# Side-chain swaps in a nanobody against a bacterial ABC transporter ATP-binding protein

Target, a bacterial ABC transporter ATP-binding protein: MKLVVNNIIKIYKGRKVVKGVSLEVNQGEIVGLLGPNGAGKTTSFYMIVGLIKPNGGTIFLDNTDITNYPMYKRAQSGIGYLAQEASVFRKLSIEDNIKSVLQLTKLSKAEQQRKTDELIDEFSLGHIRKNRGDLLSGGERRRTEIARALATSPKFILLDEPFAGVDPIAVEDIQRIVAQLKNKNIGILITDHNVQETLAITDRTYLMFEGGILKSGVPEDLAADEMVRKVYLGRNFELRRKKILEDDDRNMNQELENNNP

Starting nanobody, numbered sequentially along the chain: QVQLVESGGGLVQAGASLRLSCAASGSISRFIIDGIGWYRQAPGKQRELVAAILPFFSTTNYADSVKGRFTISRDRAKNMVYLQMNSLKPEDTAVYYCNFKLYRDGKDYDSWGQGTQVTVSS

Backbone model:
Amino acid sequence: MKLVVNNIIKIYKGRKVVKGVSLEVNQGEIVGLLGPNGAGKTTSFYMIVGLIKPNGGTIFLDNTDITNYPMYKRAQSGIGYLAQEASVFRKLSIEDNIKSVLQLTKLSKAEQQRKTDELIDEFSLGHIRKNRGDLLSGGERRRTEIARALATSPKFILLDEPFAGVDPIAVEDIQRIVAQLKNKNIGILITDHNVQETLAITDRTYLMFEGGILKSGVPEDLAADEMVRKVYLGRNFELRRKKILEDDDRNMNQELENNNP
Amino acid sequence: QVQLVESGGGLVQAGASLRLSCAASGSISRFIIDGIGWYRQAPGKQRELVAAILPFFSTTNYADSVKGRFTISRDRAKNMVYLQMNSLKPEDTAVYYCNFKLYRDGKDYDSWGQGTQVTVSS
Repeated sequence: MKLVVNNIIKIYKGRKVVKGVSLEVNQGEIVGLLGPNGAGKTTSFYMIVGLIKPNGGTIFLDNTDITNYPMYKRAQSGIGYLAQEASVFRKLSIEDNIKSVLQLTKLSKAEQQRKTDELIDEFSLGHIRKNRGDLLSGGERRRTEIARALATSPKFILLDEPFAGVDPIAVEDIQRIVAQLKNKNIGILITDHNVQETLAITDRTYLMFEGGILKSGVPEDLAADEMVRKVYLGRNFELRRKKILEDDDRNMNQELENNNP
Repeated sequence: QVQLVESGGGLVQAGASLRLSCAASGSISRFIIDGIGWYRQAPGKQRELVAAILPFFSTTNYADSVKGRFTISRDRAKNMVYLQMNSLKPEDTAVYYCNFKLYRDGKDYDSWGQGTQVTVSS
């Protein structure tokens, strides 16, 4: 399944803030949307989410035009959204934050409990599963919010600044968990101001500049591009780490595929 | 820290079934789990991965040599990992090891059990 954005445009008070943006996200792919302040990154992201109506262009989920779908109808179509602002239910435990979403599904109580336990395990929340939302660190809160977004089994997730408000030591934990979502065949569109941290987990990235797409490609190509370095990254930018989860010693799926000639 | 203890091995005839168990104890919930696997090592051979649970839900994968015969599963409430081995063949004879690939605070950890012997006679 594919999320396809074709030449979306946004005009505020006679000014084109987004001047025709095209991008696509496949299921099982992590795609970044980056750019300097004022490039139209947030506005483009919100048009894809369904919070802002485009003045032109289209948004498709496979063969379905969702351009004019409100946010709840995009959610019903399998598109999850994680807002930048903290959304964890402050007086509920981590476990109950997740269960509150699962209670709205068709799953039996036993299946809801099983899925809650799986999400807690996958997001490394087990040691704090009884802690209230208001007691969580930024990283723990963000992991809980991502786990809760997964409870409805979305096909795509749109992540709005998932590293914002997260202690630097916890950022890698979140990066690793988000990167592992590829094992669920979930398509991810991520925007964040943390360039290094985002590029470490994306398969492809679209760089915006002055309302349009300047360049797209794999992180290494963007980091090496002279125009991208000039207008966004800075001339001294070095991609600090290899992509997370490229350690073949630790990747059991890759190990099995290598052993299966 | 995480400790693993395998059990359920033994001597069986070709075509039989065995269920291996891996009891996990300690502070597993403090780690991101990168994978859970069963490895085996026959005499004179290198250790090989035969079945894995990938970090997200019931996603599993298998070596071609055991596909359709072996099933890996996990009981989170009991902290147990299982390998159901059906239609056993003499070439399945090996020491079987449970492994957790763990991660925390920028550091990788591998946890291994001591192994359990499976012997399949023809």

All structures and effects on binding described here are computed predictions, not laboratory measurements.

## CDR3 and the neighbouring loops

Q: The binder's F31 makes a backbone hydrogen bond to target S124, and its D105 sits near the target's like-charged D173. What does F31→Y/D105→F do?

A: Predicted affinity increases, and this variant becomes the running best. Y31 keeps the backbone bond. F105 lies against target I169, A170 and D173 and bonds to D173 through its backbone, while binder R104 gains a salt bridge to D173 but also nears the positive target R143. Trading repulsion for hydrophobic contact plausibly helps, though neither swap is tested alone.

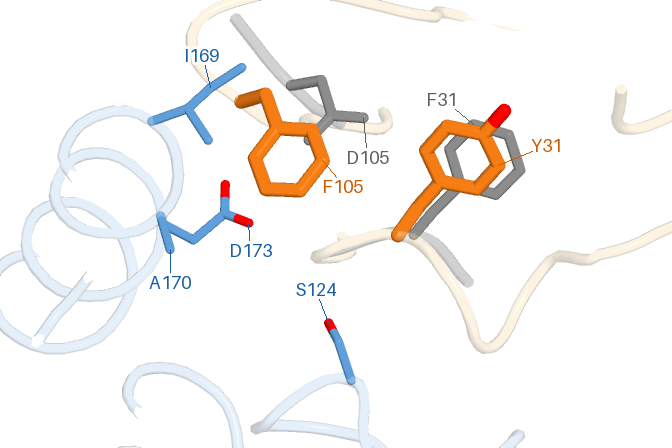
F31→Y/D105→F beside target S124, I169, A170 and D173, with old side chains gray, new ones orange and target residues blue. In every panel, a dashed line is a polar contact in that particular model; the text goes by what most predictions agree on, which may be fewer bonds.

Q: Binder L54, in CDR2, rests on target M252 and N253, while F105 covers I169, A170 and D173. How does L54→D/F105→E fare?

A: The prediction shows a large loss, so both swaps are dropped. The model cannot place this variant reliably, leaving no new contacts to interpret. Both swaps put acids on partly nonpolar surfaces, and E105 may revive the repulsion with D173, but their effects cannot be separated.

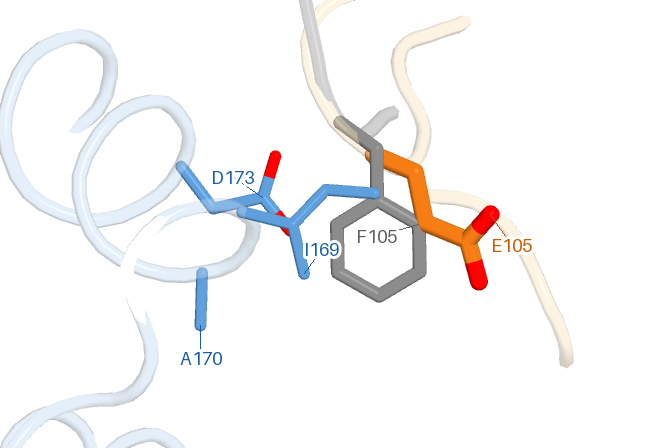
F105→E laid onto the earlier design's pose, with target I169, A170 and D173.

Q: Binder L102 meets target R250 through a backbone hydrogen bond. What follows from L102→G?

A: Computed binding goes up, and G102 joins the running best. The bond survives at this stage, since it needs no side chain. Elsewhere, binder I33 and P55 gain backbone bonds to target Q180 and K184, while binder S29 lets go of G126 and H127. Glycine's flexibility may allow the loops to settle differently.

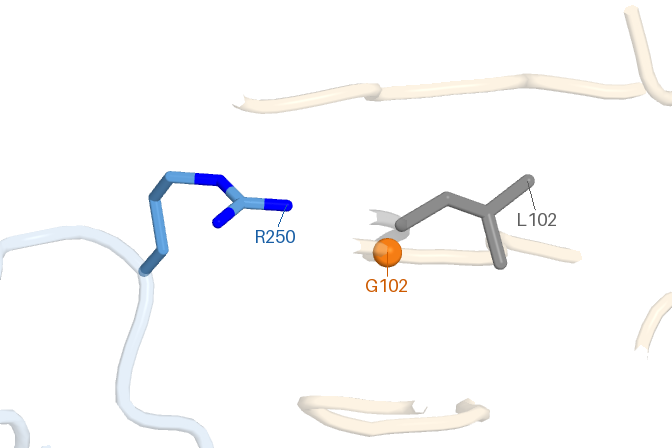
L102→G with target R250.

Q: Next door, binder Y103 hydrogen-bonds to target E172 and leans on R176. What happens with Y103→F?

A: This variant comes out ahead in the prediction and is carried forward. Without the hydroxyl, the E172 bond is gone, and the ring lies along target D173, R176 and Q180. Binder I32 also gains contact with target F123 and R143. The ring's placement probably matters more than the lost bond.

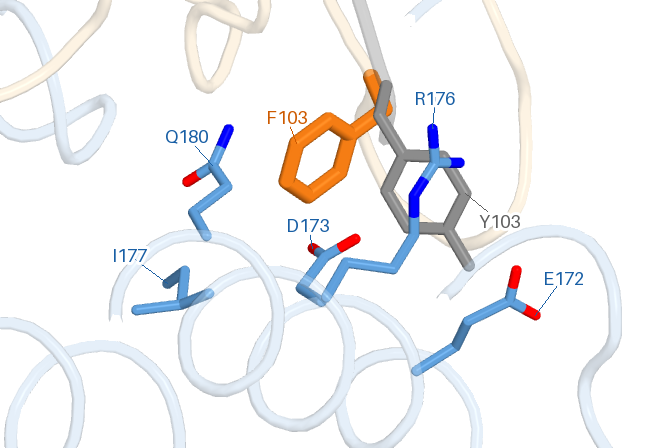
Y103→F among target E172, D173, R176, I177 and Q180.

## Charged and polar contacts

Q: In CDR1, binder R30 forms a backbone hydrogen bond with target S124. What is the effect of R30→K?

A: Predicted affinity is essentially unchanged, and the running best keeps R30. Lysine makes the same backbone bond and carries the same charge, which likely explains the tie.

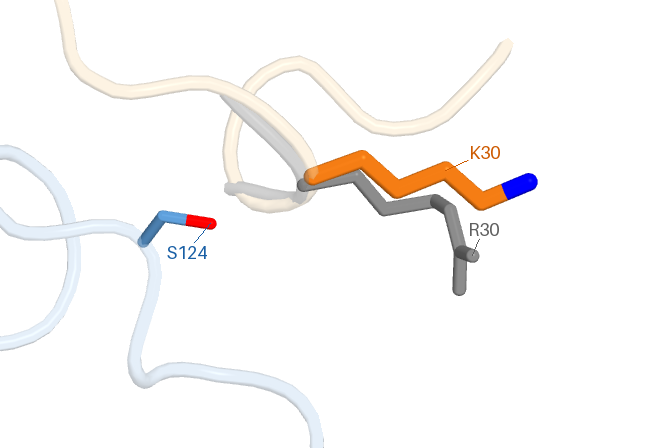
R30→K with target S124.

Q: Binder D108, in CDR3, forms salt bridges with target R176 and R250. Where does D108→T lead?

A: The swap is predicted to destabilize the complex and is set aside. Threonine still touches R250 but makes neither salt bridge, and CDR1 rearranges around target S124. Losing the charge pairing with the arginines is a likely cost.

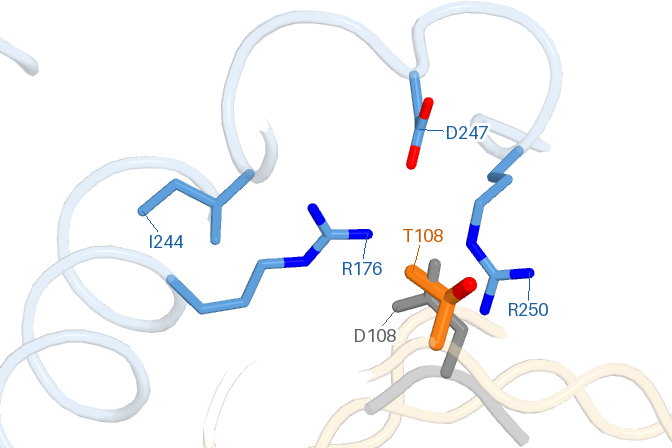
D108→T near target R176, I244, D247 and R250.

Q: Binder T59, in CDR2, touches target K184 and hydrogen-bonds to it. How does T59→K compare?

A: Computed binding goes down sharply, so T59 stays. The new lysine leaves K184 and bonds to the backbone of target N183, and CDR1 shifts too. A long, positive side chain is probably a poor neighbour for the target's own lysine.

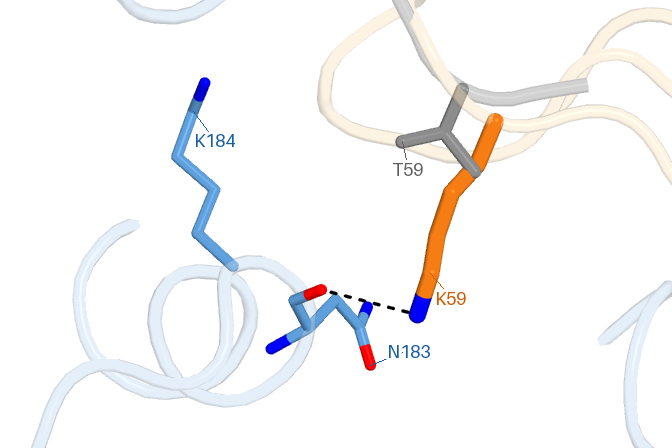
T59→K with target N183 and K184.

Q: Binder K101 lies against target R250 and M252, and D108 pairs with R176 and R250. What comes of K101→R/D108→S?

A: The variant finishes about level in the prediction, and the running best stands. R101 keeps M252 and gains a salt bridge to target E255, while S108 hydrogen-bonds to R176. Either new link could offset the lost aspartate; the paired swaps do not reveal which.

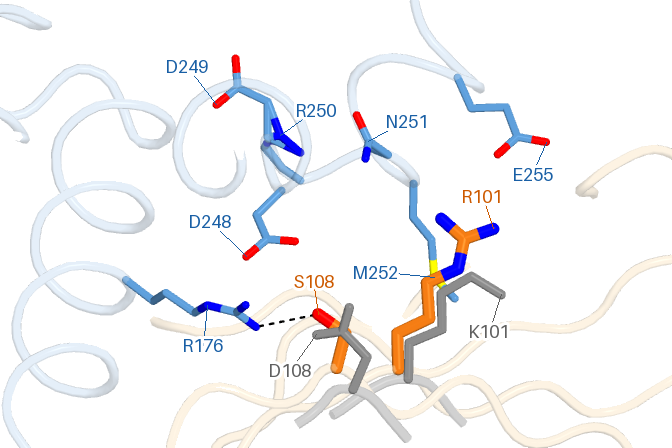
K101→R/D108→S with target R176, R250, M252, E255 and nearby residues.

## The CDR2 tip and the pocket around target F123

Q: Binder F56 sits among target E122, F123, L150, Q180, L181 and K184, with a backbone hydrogen bond to E122. What does F56→I bring?

A: It brings a predicted gain, and I56 enters the running best. Isoleucine keeps the backbone bond and all the packing except that against E122. Its neighbour, binder F57, moves from target S153, K184 and I186 to K115 and L119. A more compact hydrophobic side chain may fill the pocket while letting F57 find a better seat.

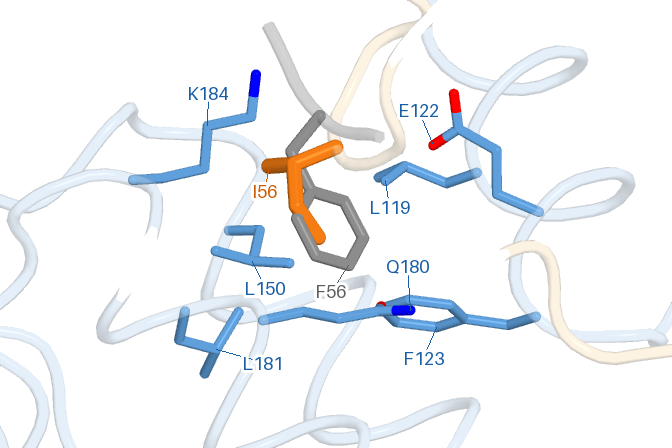
F56→I among target L119, E122, F123, L150, Q180, L181 and K184.

Q: Binder I56 now contacts target F123, L150, Q180, L181 and K184 and bonds to E122. What about I56→M?

A: Predicted affinity decreases steeply, and the swap is discarded. Methionine touches target E122 and I177 but loses L150 and the backbone bond, while binder S29 and R30 slip from S124 toward H127. Hydrophobicity alone seems insufficient: a flexible, unbranched chain may hold the loop less well than isoleucine or phenylalanine.

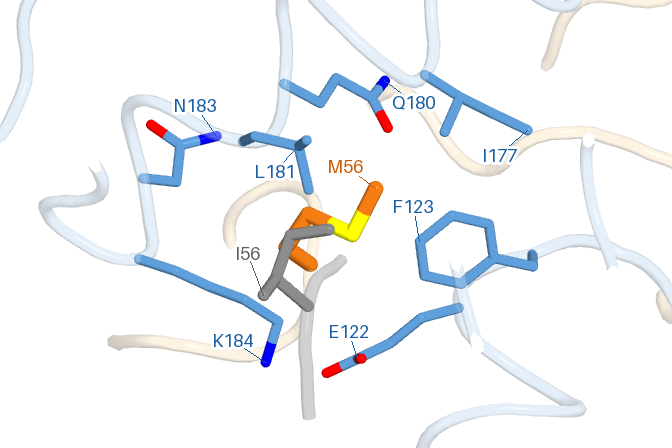
I56→M among target E122, F123, I177, Q180, L181, N183 and K184.

Q: Starting again from binder I56 in that same pocket, what does I56→T do?

A: This variant comes out behind in the prediction, though by less than methionine, and I56 remains. Threonine keeps the E122 bond but packs only against target K184. It is branched like isoleucine, yet probably too small and polar for F123, L150 and L181.

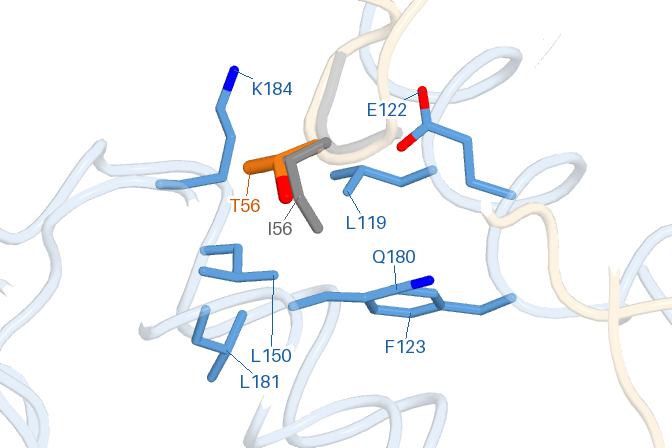
I56→T with target L119, E122, F123, L150, Q180, L181 and K184.

## Along CDR1

Q: Binder I36 only grazes target M252. How does I36→M turn out?

A: Computed binding hardly moves, and the swap is not kept. Methionine is just as marginal a contact, so the position probably contributes little with either residue.

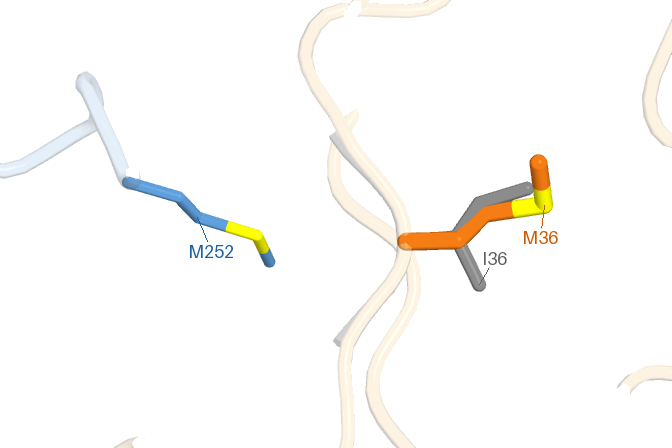
I36→M near target M252.

Q: Binder D34 has a salt bridge to target R176 and a hydrogen bond to Q180. What results from D34→E?

A: There is no clear predicted gain or loss, and D34 is retained. The longer glutamate pairs with both R176 and R250 but gives up Q180, apparently an even trade.

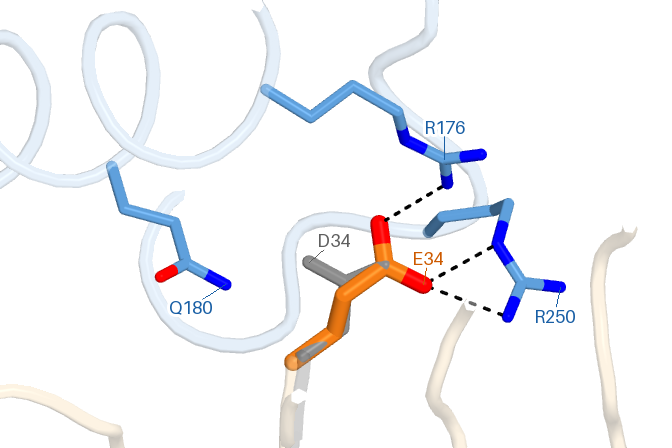
D34→E with target R176, Q180 and R250.

Q: Binder I32 nestles against target F123, R143, D173 and I177. What follows from I32→S?

A: The swap is predicted to destabilize the complex severely, so the running best keeps I32. Serine merely brushes target E122, F123, S124 and I177, and binder R104 loses its salt bridge to D173. A small polar residue likely leaves this hydrophobic patch unfilled.

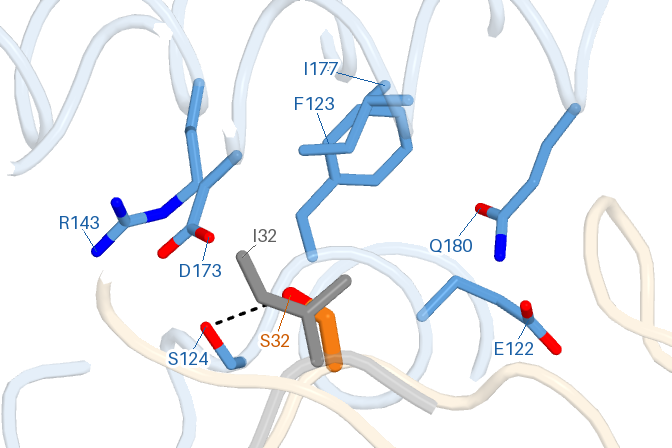
I32→S among target E122, F123, S124, R143, D173, I177 and Q180.

## What the target asks of a binder

The best design overall carries F31→Y/F56→I/L102→G/Y103→F/D105→F. Its interface is modelled with confidence, and it comes out far ahead of the start in the prediction.

Final nanobody: QVQLVESGGGLVQAGASLRLSCAASGSISRYIIDGIGWYRQAPGKQRELVAAILPIFSTTNYADSVKGRFTISRDRAKNMVYLQMNSLKPEDTAVYYCNFKGFRFGKDYDSWGQGTQVTVSS

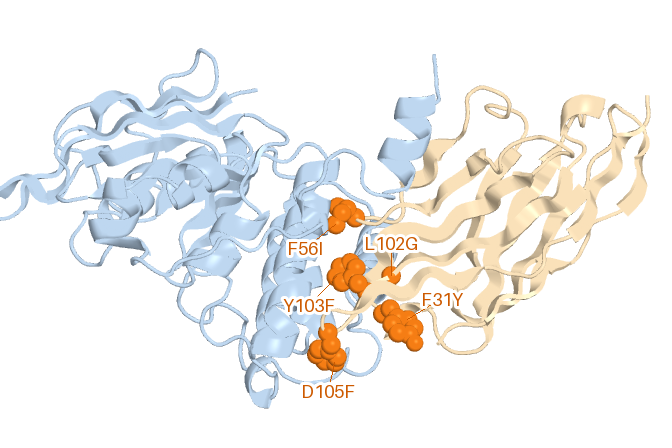
The final complex, with the target pale blue, the binder pale orange and side chains that differ from the start as orange spheres.

The predictions favor well-fitted hydrophobic side chains at the heart of the interface: binder I32 against target F123 and I177, and I56 against F123, L150 and L181. In CDR3 they favor glycine at 102 and phenylalanine at 103, along target D173, R176 and Q180. Binder F105 on target I169 and A170, and L54 on M252, also appear suitable, though neither is tested alone.

Around this core, the preferred designs face target R176 with acids at binder positions 34 and 108, and K184 with a small, uncharged hydrogen-bonding residue at 59. Conservative swaps at 30, 34 and 36 make little predicted difference. The predictions argue against small polar residues at 32 or 56, methionine at 56, lysine at 59, threonine at 108, and acids placed together at 54 and 105.